A minibinder against Cas2 from Rhizobiaceae

The starting design is a helical minibinder of 94 residues that lays its third and fourth helices against the CRISPR-associated protein Cas2 from Rhizobiaceae. Nothing here is measured: structures and effects on binding alike are computed predictions.

Target sequence: MPPFILTFELVKKESAPLYRPLFRDLMRHGAHKYQLSCWLVNVANTAAEVHDYYQRFLLENDRLMVSELTHNHKHERYHKDTDSWIEANPPFR

Starting design: SLEEKIEKLLEVLKKYEGVPGVDELVKLVKKAKTEEEKEEALDLLILFAANLKLWINSGGKDADEFKKSFKENIEANKDFFGDFGKEAIELLFQ

Co-folded model of the target and the binder:
């Protein structure tokens, strides 16, 4: 299962109750929040399928981008949990 | 079912009684009564189990590091919880 980056820009605060189903679903899929509005998720799907699935939790003017995380990435000294998450869910390519 | 998922994770956590916070988490989760409280209890269990898995995969050393890492993770997600979950999170770290 490849790791994906989900990034979104929400028209309301993340704490707004209407987004609770989004974040509950992400947490239950074992997704990892590494920045504000930036998550890593590991699923057996294409980026398009992941996008279309999570779009259902969003408002009309919310923005979402989904991209596969590859070995050709760099991150600097995020929380130790982010490093551990990527080690447990490594890129395919 | 929700109750079955909670019970299954509680059985798994019994194997980790010596890990910081396991006993208290088990007590707090069992206080959930309403359907939403049980949903939040399940969310807490999943979050703890995910953090525990990462710690074990890193060698399972330094229990203070586990406690710090779990605290930081759950604080990043605290706003997604209602009253039950927020109260449980506060009691877990006293």

On helix 3, the binder's Glu36, Glu39 and Asp43 form salt bridges in the region of target Arg24 and Arg28, while its Leu54 rests against target Ser84 and Trp85. Helix 4 follows the target loop from His79 to Asp81 and sets binder Phe80 against target Phe23, Met27 and Trp39. Each mutant is made from, and compared with, the best design so far, called the working design. Changed residues always belong to the binder.

1. Glu39→Gln/Asp43→Leu/Asn73→Thr alters two acids, Glu39 paired with target Arg28 and Asp43 with Arg24 and Arg28, along with an asparagine that grazes target Asp81. The mutant is predicted to bind more weakly than the working design. It cannot be placed reliably, perhaps because two charges that complement the arginines are gone.

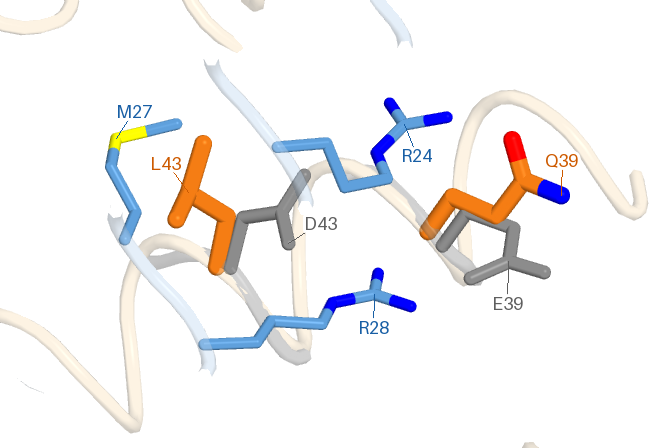
Asp43→Leu and Glu39→Gln, overlaid on the earlier pose near target Arg24, Met27 and Arg28, with old side chains gray, new ones orange and target residues blue. These views use one predicted model apiece and draw its polar contacts as dashes; the description keeps to bonds found in a majority of the models.

2. Glu39→Gln/Phe80→Lys replaces the acid paired with target Arg28 and the ring lying against target Glu14, Phe23, Met27 and Trp39. Affinity is predicted to decrease. The binder's placement is again uncertain, and either change could be responsible.

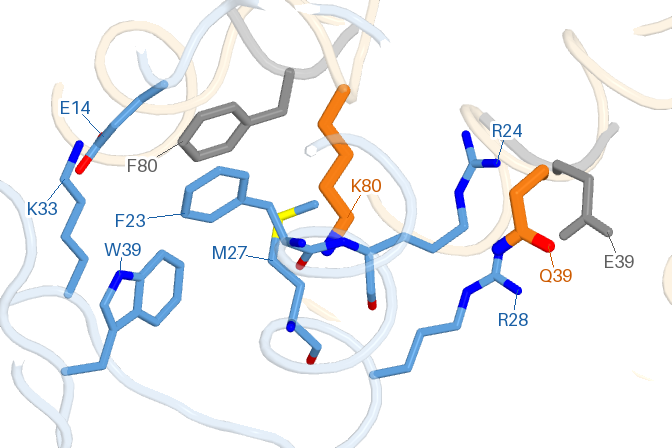
Phe80→Lys and Glu39→Gln, overlaid on the earlier pose near target Phe23, Met27, Arg28 and Trp39.

3. Leu42→Tyr/Asn57→Lys/Ala76→Gln changes residues that only brush target Arg28, Ala88 and Lys33, respectively. The modelled association is far stronger, and this becomes the working design. Tyr42 lies against target Arg24, Lys57 hydrogen-bonds to target Asn89 and the Ala88 backbone, and Gln76 makes a backbone hydrogen bond with target Lys33. The binder shifts, with Glu39 trading target Arg28 for Arg24 and Asp43 gaining Arg20. Larger side chains probably bridge gaps, though their separate shares are unknown.

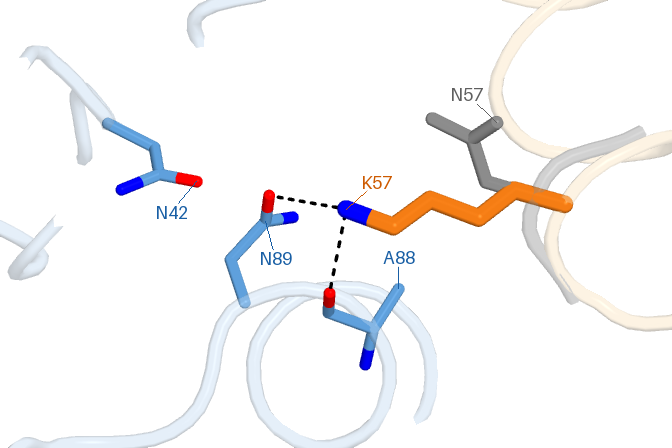
Asn57→Lys near target Asn42, Ala88 and Asn89, with the old binder overlaid on the new pose.

4. Leu9→Glu/Ser58→Lys/Glu72→Asn involves a helix 1 leucine with no lasting contact, a serine now skimming target Ala88, and an acid resting against target His79. The complex shows improved predicted binding, and all three changes are kept. Glu9 forms a salt bridge with target Arg28, Lys58 hydrogen-bonds to target Ser84, and Asn72 to target Asp81, plausibly an easier neighbour for an amide than for an acid. Binder Tyr42 also gains a hydrogen bond to target Arg28.

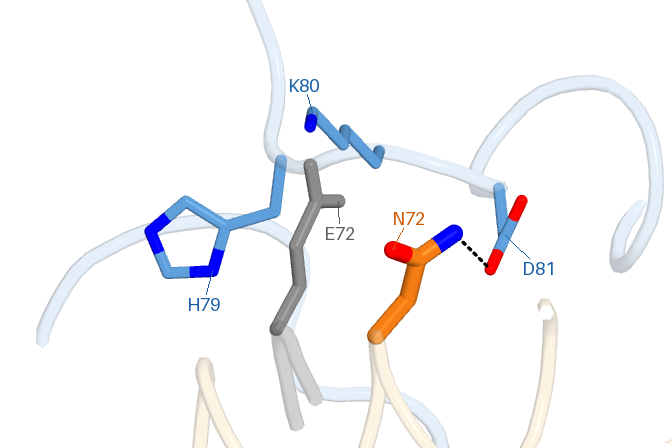
Glu72→Asn beside target His79, Lys80 and Asp81.

5. Glu39→Gln/Phe84→Tyr changes the acid now paired with target Arg24 and a helix 5 residue away from the interface. Weaker binding is expected. Gln39 still touches target Arg20 but loses the salt bridge and backbone hydrogen bond to Arg24, and binder Glu36 lets go of Arg20. Since Tyr84 makes no lasting contact, the missing charge is the likelier cause.

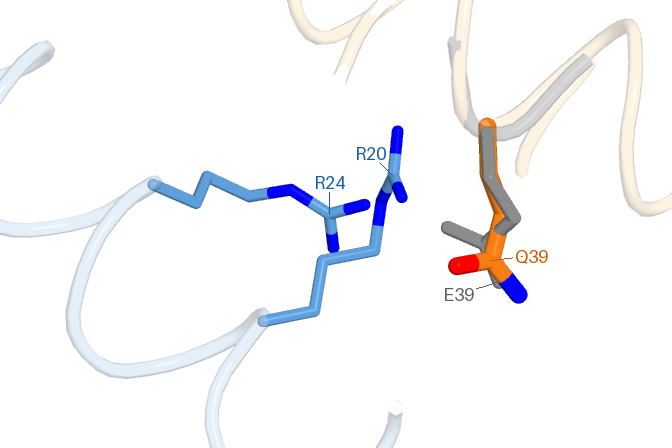
Glu39→Gln beside target Arg20 and Arg24.

6. Leu54→Gln/Ser69→Thr replaces residues in marginal contact, the first with target Trp85, Ala88 and Asn89, the second with target Asp81. Predicted affinity is roughly maintained, and the working design stands. Neither new residue engages more firmly. Binder Lys57 and Lys58 lose their hydrogen bonds, and the contacts do not explain why this costs so little.

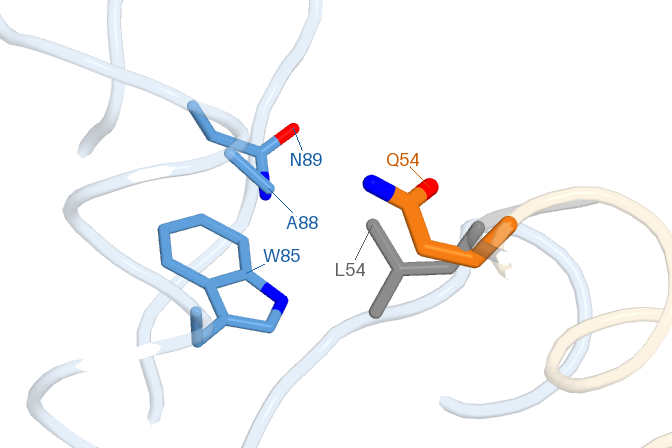
Leu54→Gln near target Trp85, Ala88 and Asn89.

7. Leu2→Ile/Asn51→Gln/Leu54→Gln combines two positions lacking steady contacts with the same peripheral leucine. The computed association is about as strong as in the working design, which is retained. Ile2 just reaches target Arg24, neither glutamine finds a partner, and the same lysine hydrogen bonds lapse. The changed residues seem too loosely engaged to matter much.

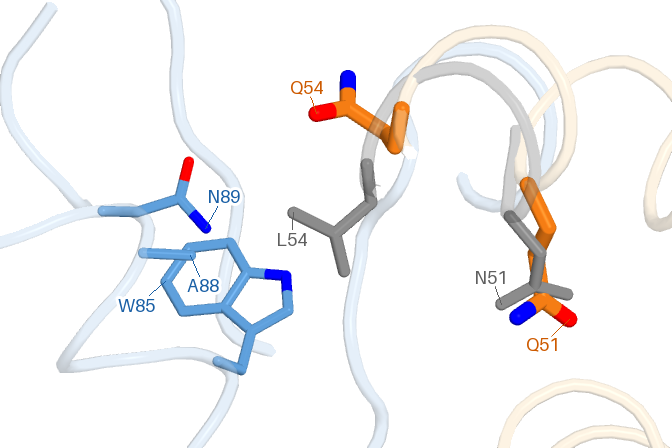
Leu54→Gln and Asn51→Gln, with target Trp85, Ala88 and Asn89.

8. Ala50→Gly/Leu54→Gln pairs that leucine change with removal of a methyl group close to target Met27, Arg28 and Gly30. Binding improves in the model, making this the working design. Gln54 now hydrogen-bonds to target Asn89 and the Gly30 backbone and lies against Trp85, while binder Lys57 gains a hydrogen bond to target Asn42. Glutamine brought no gain in mutants 6 and 7, so glycine may give it room to settle, although Ala50→Gly is not tested alone.

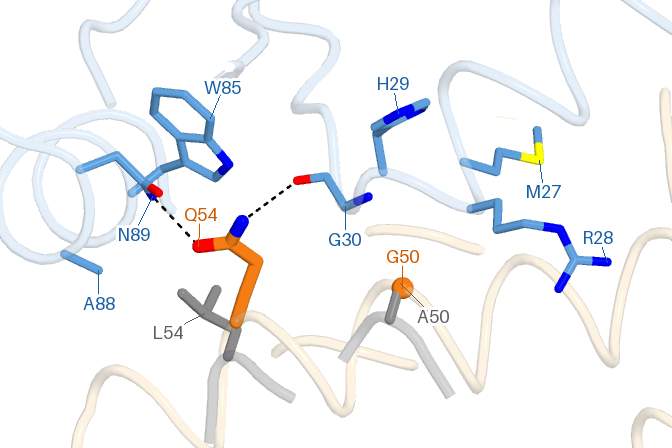
Leu54→Gln and Ala50→Gly near target Met27, Arg28, Gly30, Trp85 and Asn89.

9. Leu47→Val/Lys57→Leu/Ser69→Leu alters a contact with target Met27, the lysine bonded to target Asn42 and Asn89, and the serine near target Asp81. The mutant is expected to bind far more weakly. Val47 keeps its contact and Leu69 stays marginal, but Leu57 cannot hydrogen-bond to the asparagines, a likely part of the cost. Binder Tyr42 and Gln76 also lose hydrogen bonds.

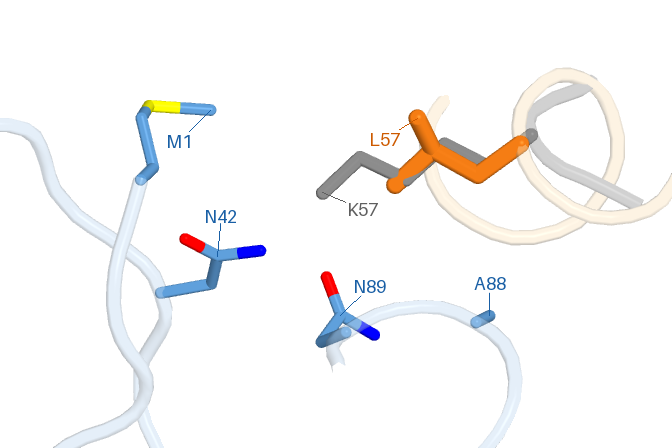
Lys57→Leu near target Asn42, Ala88 and Asn89.

10. Leu47→Ile/Gln76→Asn/Asp79→Gln changes the same Met27 contact, a glutamine touching target Lys33, His79 and the Lys80 backbone, and an unengaged acid. Computed affinity decreases. Ile47 still meets target Met27 and Gln79 reaches target Ser15, while Asn76 hydrogen-bonds to target His79 in place of Lys80. The shorter amide may fit less well, and binder Phe81 leaves target Met27, but the contacts give no clear explanation.

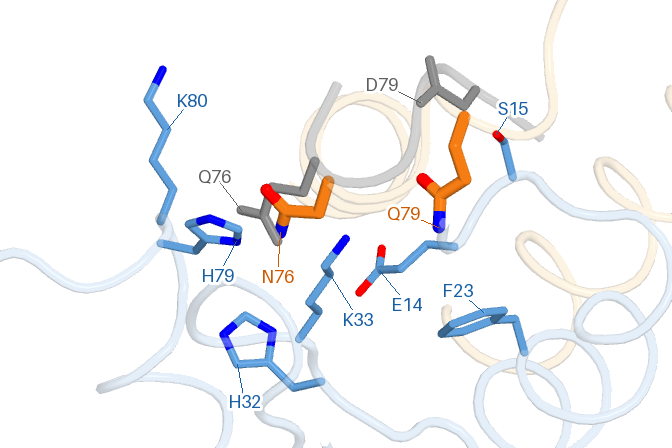
Gln76→Asn and Asp79→Gln near target Ser15, Lys33, His79 and Lys80.

11. Ile46→Arg/Gln54→Leu/Asn77→Gly replaces the isoleucine lying across target Arg24, Met27 and Arg28, the glutamine bonded to target Gly30 and Asn89, and an asparagine against target Met27. The predicted association is far weaker. Arg46 puts positive charge beside target Arg28, Leu54 rests against target His29 without hydrogen bonds, and Gly77 scarcely reaches Met27. The binder shifts and its Glu9 loses its salt bridge. Repulsion and lost polar contacts probably both contribute.

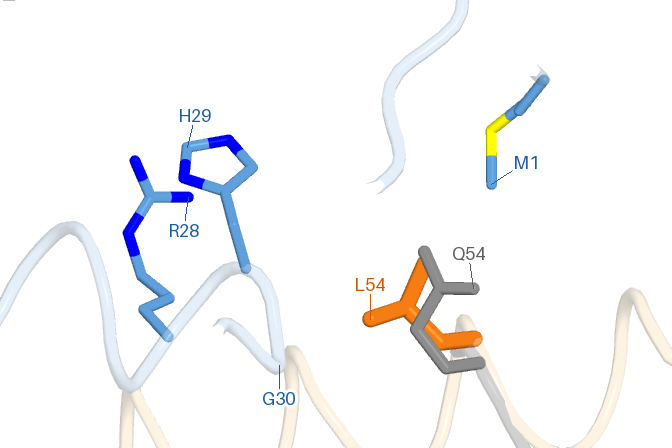
Gln54→Leu near target Arg28, His29 and Gly30, with the old binder overlaid on the new pose.

12. Ile46→Tyr/Asn77→Leu/Phe80→Tyr changes three residues around target Met27, with Phe80 also touching target Phe23. The complex shows severely impaired binding in the model. Tyr46 engages only Arg28 of the target, Leu77 extends to Trp39, and Tyr80 hydrogen-bonds to Glu14 and Lys33 but leaves Met27. The added bulk may be what displaces the binder, breaking the salt bridge from its Glu9 despite the new contacts.

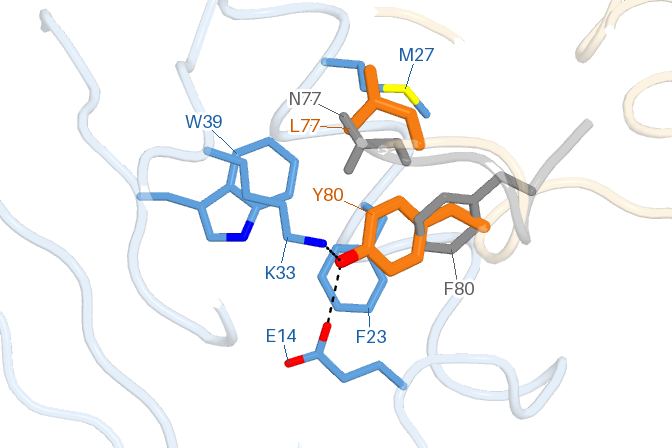
Phe80→Tyr and Asn77→Leu among target Glu14, Phe23, Met27, Lys33 and Trp39.

13. Glu39→Lys/Ile46→Met/Gln54→Pro alters the acid paired with target Arg24, the central isoleucine, and the glutamine bonded to target Gly30 and Asn89. Much weaker binding is expected. Lys39 hardly reaches target Arg20, Met46 misses target Met27, and Pro54 has no lasting contact. Reversed charge near the arginines and a proline within helix 3 are both plausible causes, and binder Tyr42 and Lys57 lose their hydrogen bonds too.

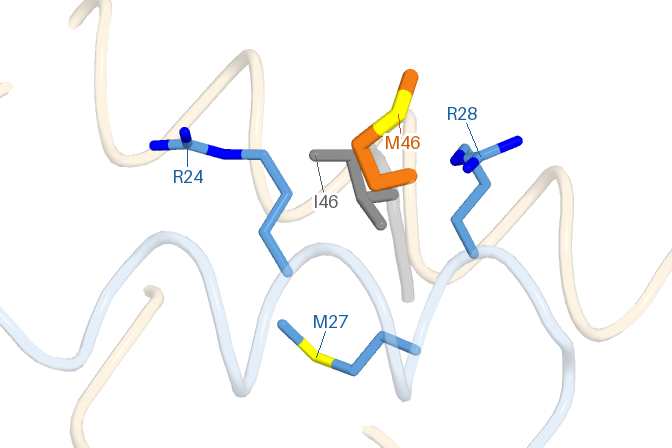
Ile46→Met beside target Arg24, Met27 and Arg28.

14. Ser69→Thr/Phe80→Lys changes the serine near target Asp81 and the ring against target Phe23 and Met27. Predicted affinity is about the same, so the working design stays. Thr69 settles against target Asp81. The binder's new Lys80 still touches target Phe23 and forms a salt bridge with target Glu14, which may offset leaving Met27 and approaching the like-charged Lys33. This tolerance casts further suspicion on Glu39→Gln in mutant 2.

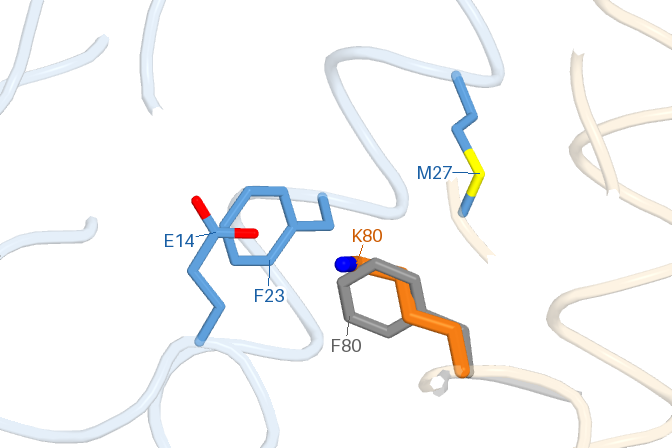
Phe80→Lys near target Glu14, Phe23 and Met27.

15. Glu39→Phe/Tyr42→Phe/Asn77→Val replaces polar groups that meet target Arg24, Arg28 and Met27, respectively. The modelled association is far weaker. Phe39 only skims the target's arginines, Phe42 stays against Arg24 without the hydrogen bond to Arg28, and Val77 touches Met27 and Trp39. Extra nonpolar contact apparently cannot replace the lost polar interactions.

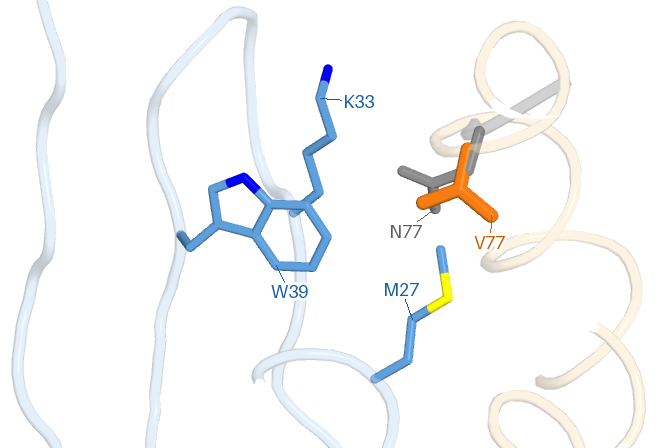
Asn77→Val near target Met27, Lys33 and Trp39.

16. Lys58→Leu/Phe81→His/Phe84→Glu changes the lysine bonded to target Ser84, a loop residue against target Met27, and the noncontacting helix 5 ring. Predicted binding is greatly impaired. Leu58 lies against target Glu87 and Ala88 without a hydrogen bond, His81 keeps the Met27 contact, and Glu84 stays off the interface. The lost bond may matter, as may replacing two hydrophobic rings that could support the binder's fold.

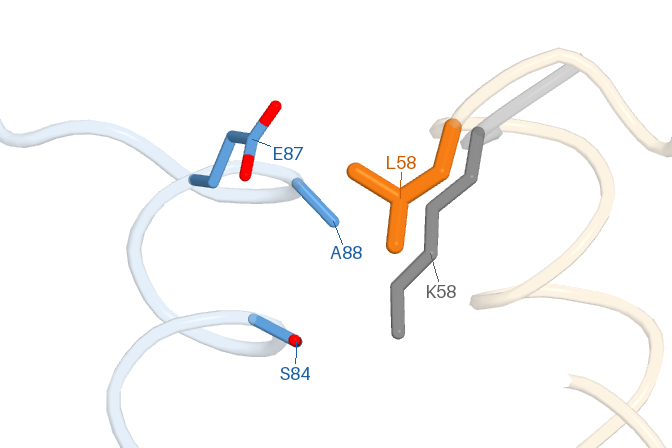
Lys58→Leu near target Ser84, Glu87 and Ala88.

17. Asp43→Ser/Gln54→Ser/Gln76→Glu alters the acid bridging target Arg20 and Arg24, the glutamine at target Gly30 and Asn89, and the glutamine at target Lys33 and Lys80. The mutant is predicted to bind far more weakly. No dependable placement emerges, perhaps because three separate anchors are disturbed at once.

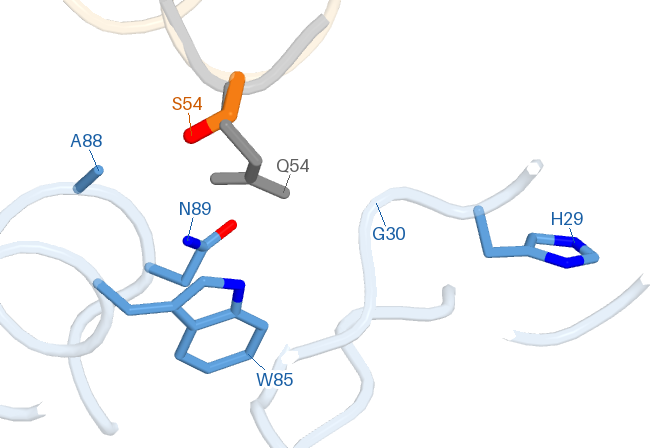
Gln54→Ser, overlaid on the earlier pose near target Gly30, Trp85 and Asn89.

The best design overall is mutant 8, which also carries the changes from mutants 3 and 4. Its interface is modelled with confidence, and it is predicted to bind far better than the starting design.

Final design: SLEEKIEKELEVLKKYEGVPGVDELVKLVKKAKTEEEKEEAYDLLILFAGNLKQWIKKGGKDADEFKKSFKNNIEQNKDFFGDFGKEAIELLFQ

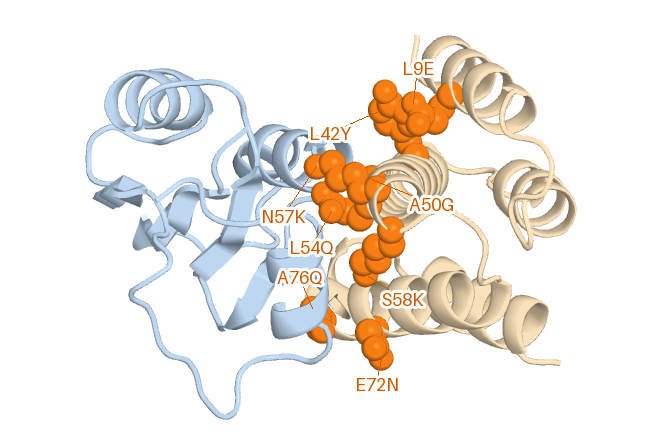
The final complex, with the target pale blue, the binder pale orange and side chains that differ from the start shown as orange spheres.

Against target Arg20, Arg24 and Arg28, the predictions favor acids at binder positions 9, 36, 39 and 43, together with a hydrogen-bonding tyrosine at 42. Around target Met27 they favor the existing hydrophobic residues, Ile46, Leu47 and Phe81, beside Asn77, while binder position 80 accepts phenylalanine or lysine. Toward target Gly30, Asn42, Ser84 and Asn89, they favor long polar side chains: Gln54 accompanied by Gly50, and lysines at 57 and 58. Along the target loop from His79 to Asp81, they favor the neutral amides Asn72 and Gln76.

Although the changes come in groups, the predictions argue against removing the charge at binder position 39 or 43, placing positive charge or a bulky ring at 46, and exchanging the established hydrogen-bonding side chains for nonpolar ones.